# Substitutions in a nanobody modelled against IrlR

The binding site on IrlR, a transcriptional activator protein from Aquificales, mixes nonpolar side chains with many carboxylates and amides. A binder must cover the nonpolar surface while leaving the neighbouring polar groups either water or a bonding partner.

Target sequence: MKILIVEDNVQLNDTLKEVLEINGYLVDTAFDGEEALDYLNATEYDLIILDIMLPKIDGYQVCQLARDKGINTPILMLTAKDRLEDKVKGLDIGADDYLVKPFEIDELIARVRALIRRASAEKSNIIKIGEFVIDLNRREVKKNGTKLMITPKLFCILEQLLRNRGKVVTYETLMNKCWDINDYPTRETVRANIKLLRKILQDRDIIHNVSGVGYKIE

Starting nanobody (VHH, 125 residues): EVQLVESGGGLVQPGGSLRLSCAASGFTFRLYAMSWVRQAPGKGLEWVATIFARGDKKYYVDSVKGRFTISRDNAKKSLYLQMNSLRAEDTAVYYCAREILGEGLSYRDPSNYHRGQGTLVTVSS

Backbone model:
Amino acid sequence: MKILIVEDNVQLNDTLKEVLEINGYLVDTAFDGEEALDYLNATEYDLIILDIMLPKIDGYQVCQLARDKGINTPILMLTAKDRLEDKVKGLDIGADDYLVKPFEIDELIARVRALIRRASAEKSNIIKIGEFVIDLNRREVKKNGTKLMITPKLFCILEQLLRNRGKVVTYETLMNKCWDINDYPTRETVRANIKLLRKILQDRDIIHNVSGVGYKIE
Amino acid sequence: EVQLVESGGGLVQPGGSLRLSCAASGFTFRLYAMSWVRQAPGKGLEWVATIFARGDKKYYVDSVKGRFTISRDNAKKSLYLQMNSLRAEDTAVYYCAREILGEGLSYRDPSNYHRGQGTLVTVSS
């Protein structure tokens, strides 16, 4: 899963990035509202962490402009402690949840997981499919009770397919959400990683090809 | 509740060494950047060093660079400060500190930290 962080305080932004990366997310960072909109126009995200107080274009404006463009990515707003009206305003303009500063890291991670789960076709944190048990929060895959060694990139691809079960995940969506914005994966790159994922799972049938479009897990 | 318990302070001669320890509880230690701050007699709090959650980024105040080493053990929920080549001006109460994720976060500003009770380091002949 890939997250955009929008926070002008450099040390807070760096802290959030580290914590989310420890928890297995790919992270892009923006330090003002204009940079945030540039990222949102250039690629896709699974979640946006968005401070209200930003230079140039504030967080409310970023949220509104994203929604006007049809970007429905979940948004977690960061806000100062004492503004109830700001929370109501944020939710009214299309924010999905709120986190009040100062906050605990465990609360941040719990809200991130809840927002991604709410947007997912799969509502469970633990998925049982065939011989597999996948724990999305722990980022673990077990086959017949045995933990598999899966790279963060391959887990990203698997998670995208599982969270969109029954739907086609396009080559472009996989390239946007599982590679860094500065990487240049091709459709061939995606095919190679799917082949490797099938090899690690020792199962060729769980991931279906949709010719010319992408992949699906039923 | 955040709890930070410092130990390892004492009396030491100039040029000597001490190792400070901090036991942390009440929060997920491995997710937080940790710091040491100190207060010399009659002075305000001074930031000494910070170590990031992974342990890969470390920052020091200029006066201790090359002499002090901050480290952590996430499995033991412990923070350490190895102090070598101690000087009289290092005499202070040393506090283990955890960042508070709020407005204006700065690791060089000790005003927004949870800190423990401290351990006294005295450097004297």

All structures and binding outcomes here are computed predictions, not measurements. Residues are numbered sequentially along each chain, without an antibody numbering scheme. Every substitution is in the binder, and each round modifies the current lead, meaning the best design so far.

## Round 1: Phe52Asn and Leu105Phe

Binder Phe52, in CDR2, rests against target Glu18. Binder Leu105, in CDR3, contacts target Gln11 and Leu12, and its backbone hydrogen-bonds to target Asn9. Versus the starting design, the pair is predicted to bind better, and both substitutions are kept.

Asn52 adds a hydrogen bond to Glu18, Phe105 preserves the leucine's contacts, and binder Leu101 now reaches target Thr15. An amide plausibly suits a carboxylate better than a phenyl ring does, although neither substitution is tested alone.

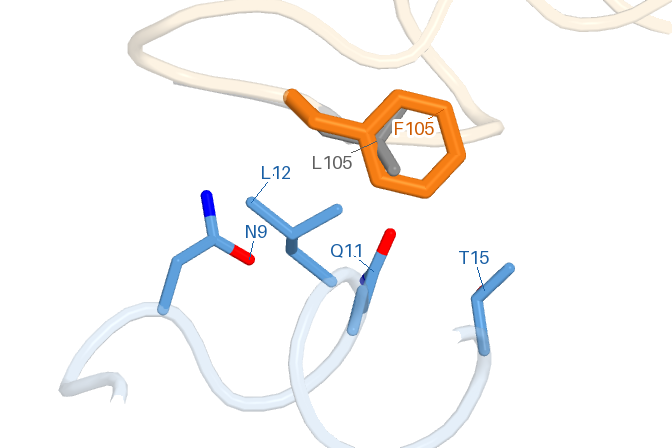
Leu105Phe beside target Asn9, Gln11, Leu12 and Thr15, with the old side chain gray, the new one orange and target residues blue. Dashes in these pictures mark polar contacts in a single prediction; the description keeps to bonds found in a majority of the models.

## Round 2: Arg54Lys and Glu103Asp

Binder Arg54, in CDR2, forms a salt bridge with target Glu21, touches target Ile22 and bonds through its backbone to target Glu18. Binder Glu103, in CDR3, packs and pairs with target Lys101, near the like charge of target Asp51. The model expects binding to fall, so the lead stands.

Lys54 lacks the Glu21 bridge, while Asp103 keeps its bridge but loses the packing. Shorter reach at either position may be responsible.

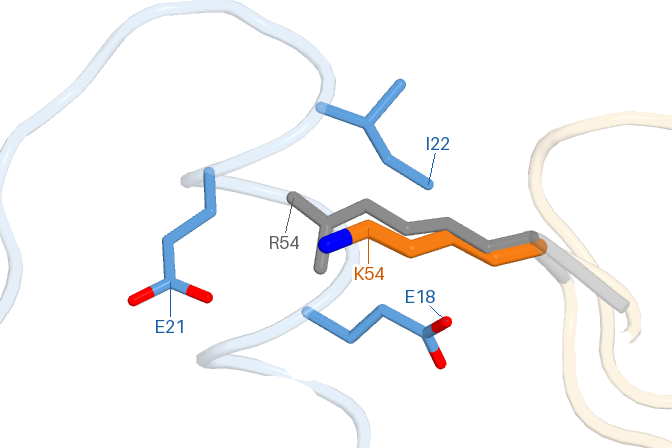
Arg54Lys with target Glu18, Glu21 and Ile22.

## Round 3: Thr28Leu and Arg54Asn

Binder Thr28, in CDR1, hydrogen-bonds to target Asp106, and binder Arg54 meets target Glu18, Glu21 and Ile22. With these substitutions, predicted binding would be severely compromised, and neither is kept.

The variant cannot be placed reliably, so its contacts are unknown. Removing a hydroxyl and a positive charge could deprive two target carboxylates of partners.

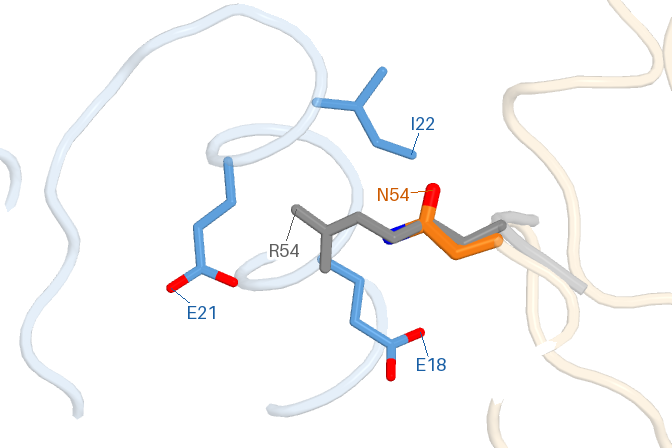
Arg54Asn with target Glu18, Glu21 and Ile22.

## Round 4: Arg98Phe and Ile100Leu

In the binder's CDR3, Arg98 forms a salt bridge with target Glu104, and Ile100 lies against target Pro102. Taken together, the substitutions appear binding-neutral in the model, and the lead is unchanged.

Phe98 makes no lasting contact, while Leu100 touches both Pro102 and Glu104. Binder Tyr32 shifts a hydrogen bond from Glu104 to target Asp106, and contacts around target Thr15 rearrange. The gains may offset the missing bridge.

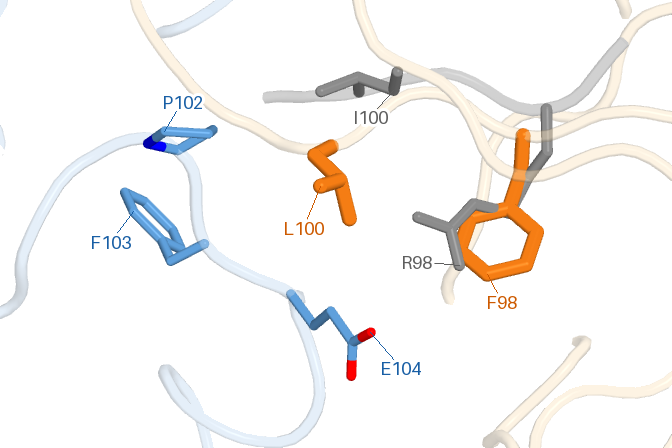
Arg98Phe and Ile100Leu with target Pro102, Phe103 and Glu104.

## Round 5: Leu31Trp and Glu103Asp

Binder Leu31, in CDR1, touches only target Ile105, and binder Glu103 pairs with target Lys101. Against the current lead, the variant wins on predicted affinity, and both substitutions carry forward.

Trp31 spans target Val19, Asn23, Ile105, Asp106 and Ile109, and binder Thr28 and Tyr32 gain hydrogen bonds to Asp106. Asp103 retains just the salt bridge. The broad indole plausibly fills space between two helical segments that leucine leaves open, though its contribution is not isolated.

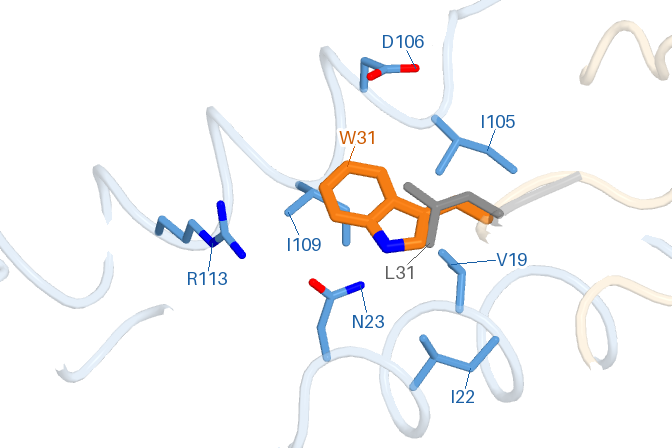
Leu31Trp with target Val19, Asn23, Ile105, Asp106 and Ile109.

## Round 6: Glu99Ile and Asp103Glu

Binder Glu99, in CDR3, only grazes target Thr15 and Ile105, while binder Asp103 bridges to target Lys101. The computed interface is likely better than that of the current lead, and both substitutions are adopted.

Ile99 remains marginal, Glu103 regains packing on Lys101, and the backbone of binder Ala53 bonds to target Glu18. Binder Leu101 loses its Thr15 contact. The longer side chain at 103 may help, as may removing a negative charge at 99 near an acidic surface.

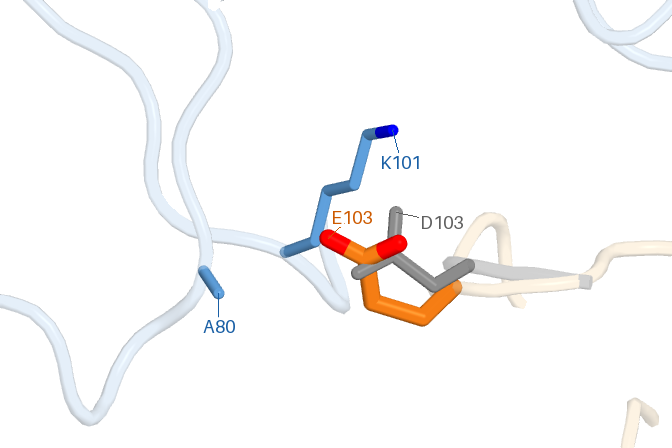
Asp103Glu with target Ala80 and Lys101.

## Round 7: Thr28Asn and Ser106Trp

Binder Thr28 bonds to target Asp106 through both backbone and side chain, and binder Ser106, in CDR3, brushes target Gln11. Versus the current lead, the pair is predicted to bind far worse and is dropped.

Asn28 keeps only the side-chain bond. Trp106 hardly engages the target, yet its neighbours Phe105 and Tyr107 lose hydrogen bonds to target Asn9, Gln11 and Thr15, suggesting that its bulk displaces the loop.

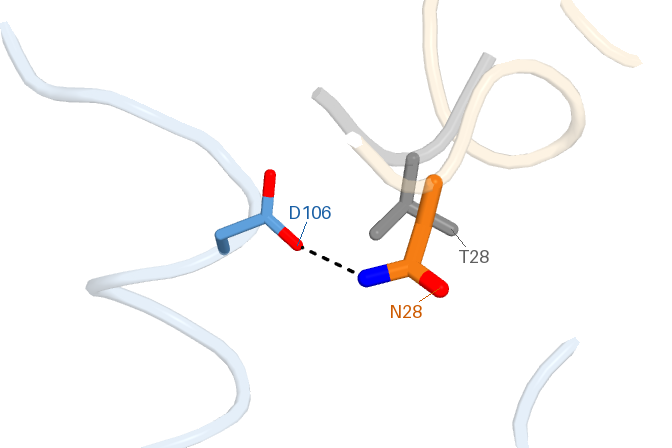
Thr28Asn with target Asp106.

## Round 8: Asn52Glu and Tyr107Thr

Binder Asn52 hydrogen-bonds to target Glu18. Binder Tyr107, in CDR3, lies against target Gln11, bonds to it through the backbone, and also bonds to target Thr15. The model expects binding to fall, and the lead stays.

Glu52 sets a negative charge beside Glu18, and Thr107 keeps only the backbone bond. Both repulsion and loss of the ring's reach probably contribute.

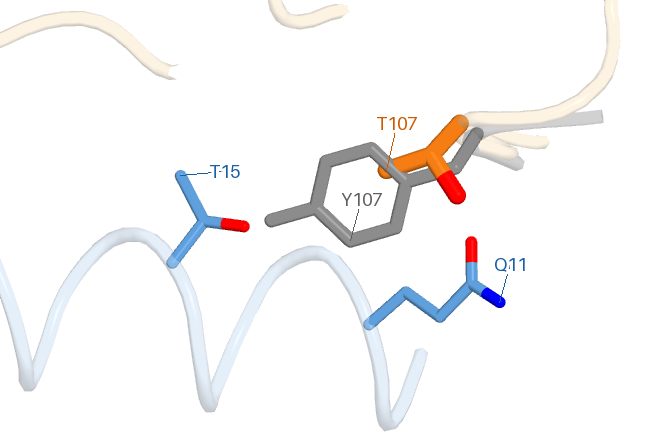
Tyr107Thr with target Gln11 and Thr15.

## Round 9: Thr28Ser and Gly104Ala

Binder Thr28 bonds to target Asp106, while binder Gly104, in CDR3, scarcely meets target Asn9. If these substitutions were made, modelled binding would probably suffer, so neither is retained.

Ser28 preserves the hydrogen bonds and Ala104 stays peripheral, so the contacts do not explain the result. Glycine may permit a loop conformation that other residues strain.

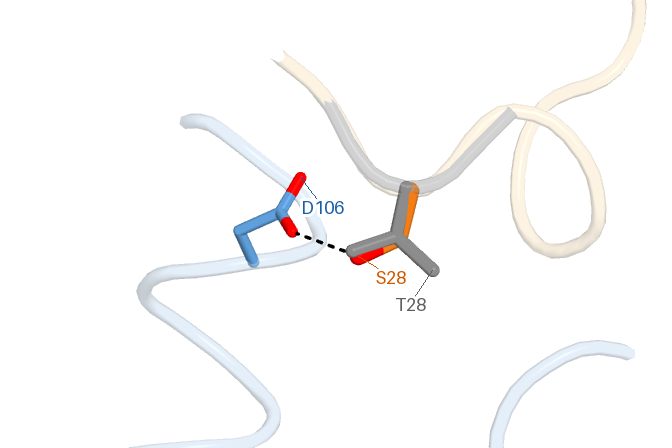
Thr28Ser with target Asp106.

## Round 10: Ala53Arg and Gly104Thr

Binder Ala53, in CDR2, bonds through its backbone to target Glu18, and binder Gly104 skims target Asn9. Together, the substitutions appear to strongly disfavor predicted binding and are discarded.

Arg53 gains a salt bridge to Glu18 and contacts target Val19, but binder Asn52 loses Glu18 and binder Trp31 loses Val19. The arginine seems to crowd out established partners, and replacing the glycine may again carry a cost.

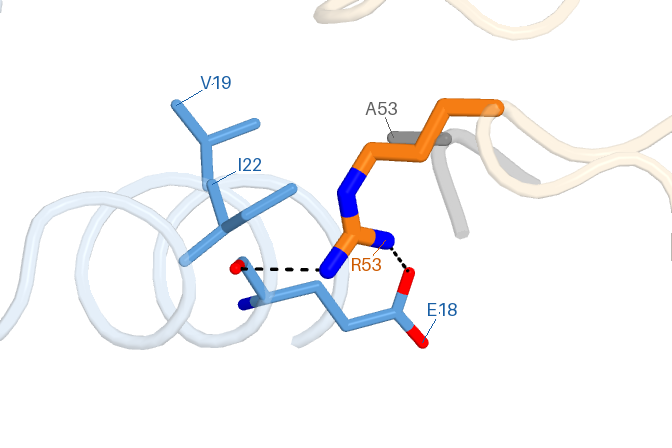
Ala53Arg with target Glu18, Val19 and Ile22.

## Round 11: Tyr32Lys and Tyr107Asp

Binder Tyr32, in CDR1, packs against and hydrogen-bonds to target Ile105 and Asp106, while binder Tyr107 engages target Gln11 and Thr15. The variant loses heavily on predicted affinity, leaving the current lead in place.

No dependable arrangement of the complex emerges. Plausible causes are the removal of both aromatic rings and the addition of a carboxylate facing an acidic target.

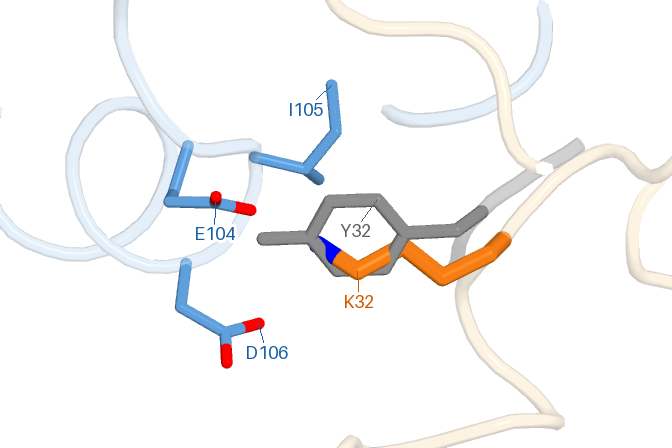
Tyr32Lys with target Glu104, Ile105 and Asp106.

## Round 12: Trp31Leu and Tyr107Pro

Binder Trp31 covers the patch around target Val19 and Ile109, and binder Tyr107 meets target Gln11 and Thr15. The computed interface is likely far worse than that of the current lead, which is retained.

Leu31 touches only target Ile105, and binder Thr28 and Tyr32 lose bonds to target Asp106, reversing the gains of round 5. Pro107 still touches Gln11 but makes neither of tyrosine's hydrogen bonds, consistent with its lack of a backbone NH and a hydroxyl.

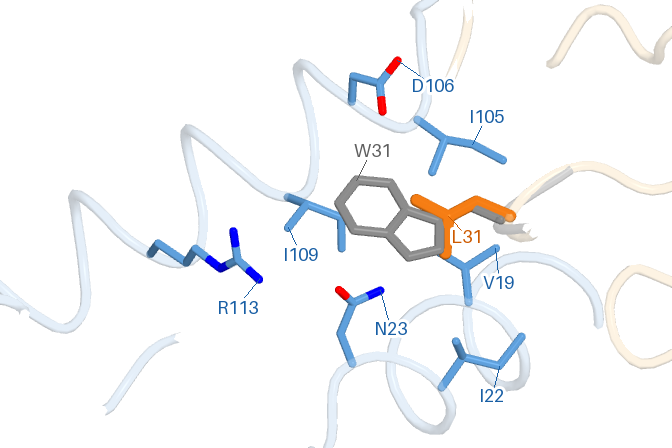
Trp31Leu with target Val19, Asn23, Ile105, Asp106 and Ile109.

## Round 13: Trp31Met and Tyr107Asn

Binder Trp31 links the target helices bearing Val19 and Ile105, while binder Tyr107 contacts target Gln11 and Thr15. Versus the current lead, the pair is predicted to bind far worse and is set aside.

Met31 reaches only target Ile105 and Asp106, and binder Thr28 and Tyr32 again lose bonds to Asp106. Asn107 keeps just the backbone bond to Gln11. Neither smaller side chain seems able to cover the surface that the ring does.

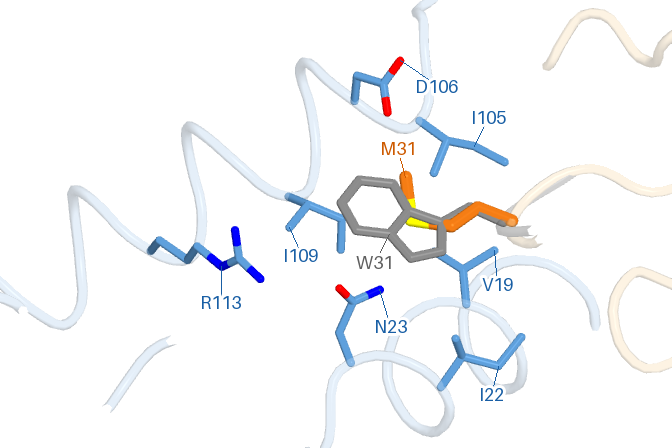
Trp31Met with target Val19, Asn23, Ile105, Asp106 and Ile109.

## Round 14: Trp31Asn and Tyr107Pro

Binder Trp31 counts target Val19, Asn23 and Ile105 among its partners, and binder Tyr107 bonds to target Gln11 and Thr15. The model expects binding to fall, so the lead holds.

Asn31 touches Val19 and Ile105 and hydrogen-bonds to Asn23, while Pro107 merely rests on Gln11. Gains elsewhere include a salt bridge from binder Arg54 to target Glu18. These may explain why the loss is milder than in round 12, which shares Pro107.

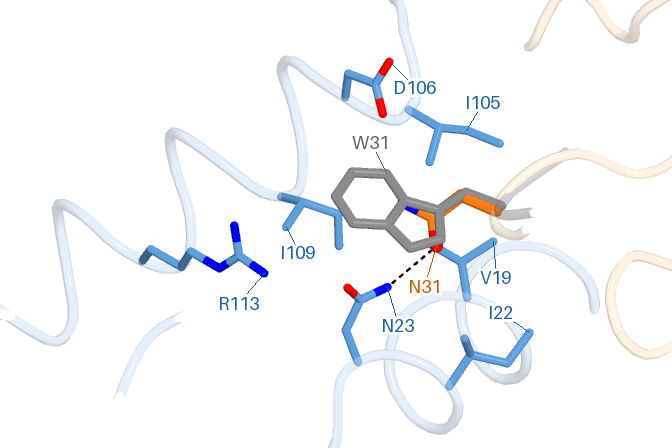
Trp31Asn with target Val19, Asn23, Ile105, Asp106 and Ile109.

## Round 15: Tyr32Arg and Tyr107Val

Binder Tyr32 bonds to target Ile105 and Asp106, and binder Tyr107 to target Gln11 and Thr15. With both replaced, predicted binding would be badly compromised, and the pair is not kept.

Arg32 pairs with target Glu104 and touches Ile105, but lacks tyrosine's hydrogen bonds. Binder Thr28 loses its backbone bond to Asp106, and Val107 holds Gln11 without reaching Thr15. A new salt bridge apparently cannot repay these combined losses.

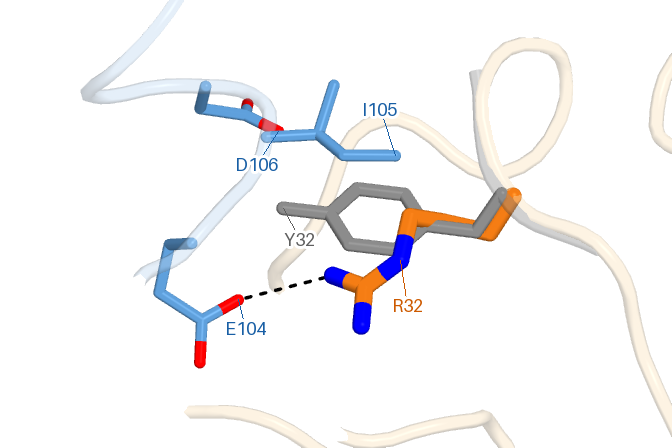
Tyr32Arg with target Glu104, Ile105 and Asp106.

## Round 16: Trp31Asn and Ile99Leu

Binder Trp31 stretches from target Val19 to target Ile109, whereas binder Ile99 only skirts target Thr15 and Ile105. As a pair, the substitutions appear to strongly disfavor modelled binding and are dropped.

Asn31 meets only target Val19 and Asn23, Leu99 stays marginal, and binder Tyr107 no longer packs against target Gln11. The loss exceeds that of round 14, which shares Asn31, hinting that the side chain at 99 helps position CDR3.

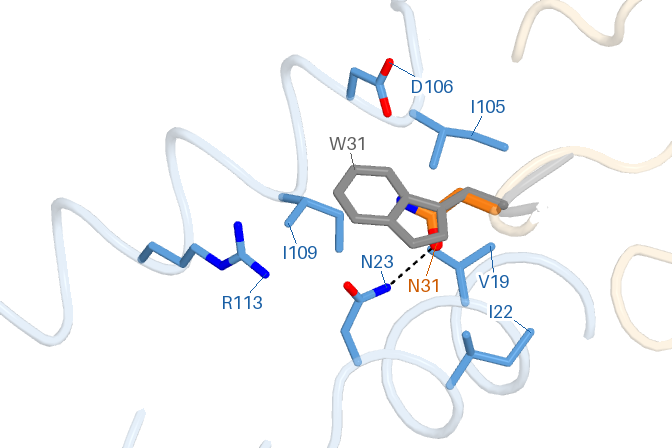
Trp31Asn with target Val19, Asn23, Ile105, Asp106 and Ile109.

## Round 17: Leu101Val and Glu103Asp

Binder Leu101, in CDR3, nestles among target Leu12, Phe103 and Ile105, bonding backbone to backbone with that phenylalanine. Binder Glu103 pairs with target Lys101. Against the current lead, the variant loses on predicted affinity and is not adopted.

Val101 keeps the same partners, but Asp103 loses the salt bridge. Because aspartate forms that bridge in rounds 2 and 5, length alone is an insufficient explanation. Valine may shift the loop or fill its site less snugly.

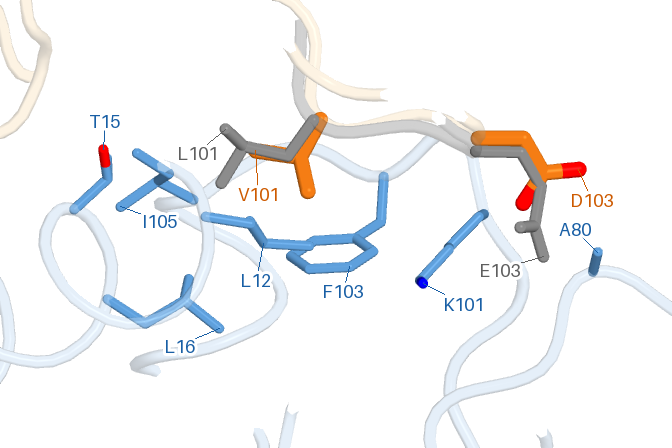
Leu101Val and Glu103Asp with target Leu12, Lys101, Phe103 and Ile105.

## The resulting design: Leu31Trp, Phe52Asn, Glu99Ile and Leu105Phe

The lead from round 6 ranks highest in the series. It is predicted to bind far better than the starting design, with a confidently modelled interface.

Final sequence: EVQLVESGGGLVQPGGSLRLSCAASGFTFRWYAMSWVRQAPGKGLEWVATINARGDKKYYVDSVKGRFTISRDNAKKSLYLQMNSLRAEDTAVYYCARIILGEGFSYRDPSNYHRGQGTLVTVSS

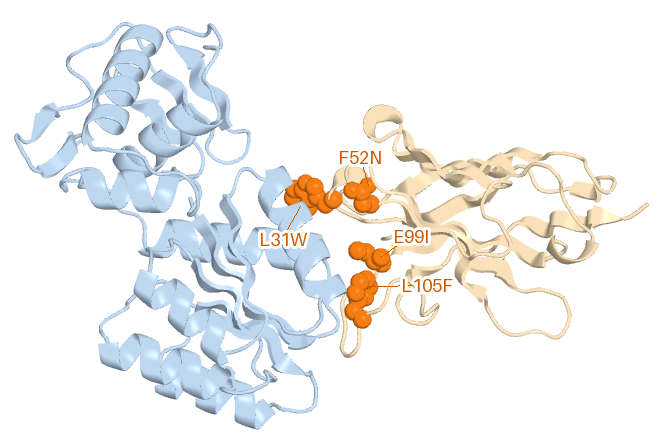
The final complex, with the target pale blue, the binder pale orange and side chains that differ from the start as orange spheres.

## What the predictions favor at this site

Because substitutions come in pairs, preferences at single positions remain inferences. The predictions favor a nonpolar core, with binder Trp31 spanning two target helices and binder Leu101 seated against target Leu12, Phe103 and Ile105. Around it they favor residues that both pack and hydrogen-bond: binder Tyr32 at target Ile105 and Asp106, and binder Phe105 and Tyr107 along the target stretch from Asn9 to Thr15.

The target's charged groups appear best served by threonine at binder position 28 for Asp106, a neutral amide at 52 for Glu18, and glutamate at 103 for Lys101. Arginine remains the favored choice at binder position 54, although its bridge to target Glu21 is absent from the final model. Binder Arg98 and Ile100 tolerate the joint replacement tried.

The predictions argue against shrinking the binder's aromatics at 31, 32 and 107, placing an acid at 52, or adding bulk at 53, 104 and 106. Binder positions with little direct contact, including Ile99 and Gly104, may still shape the loop, and a new salt bridge seems a poor trade when it costs existing packing and hydrogen bonds.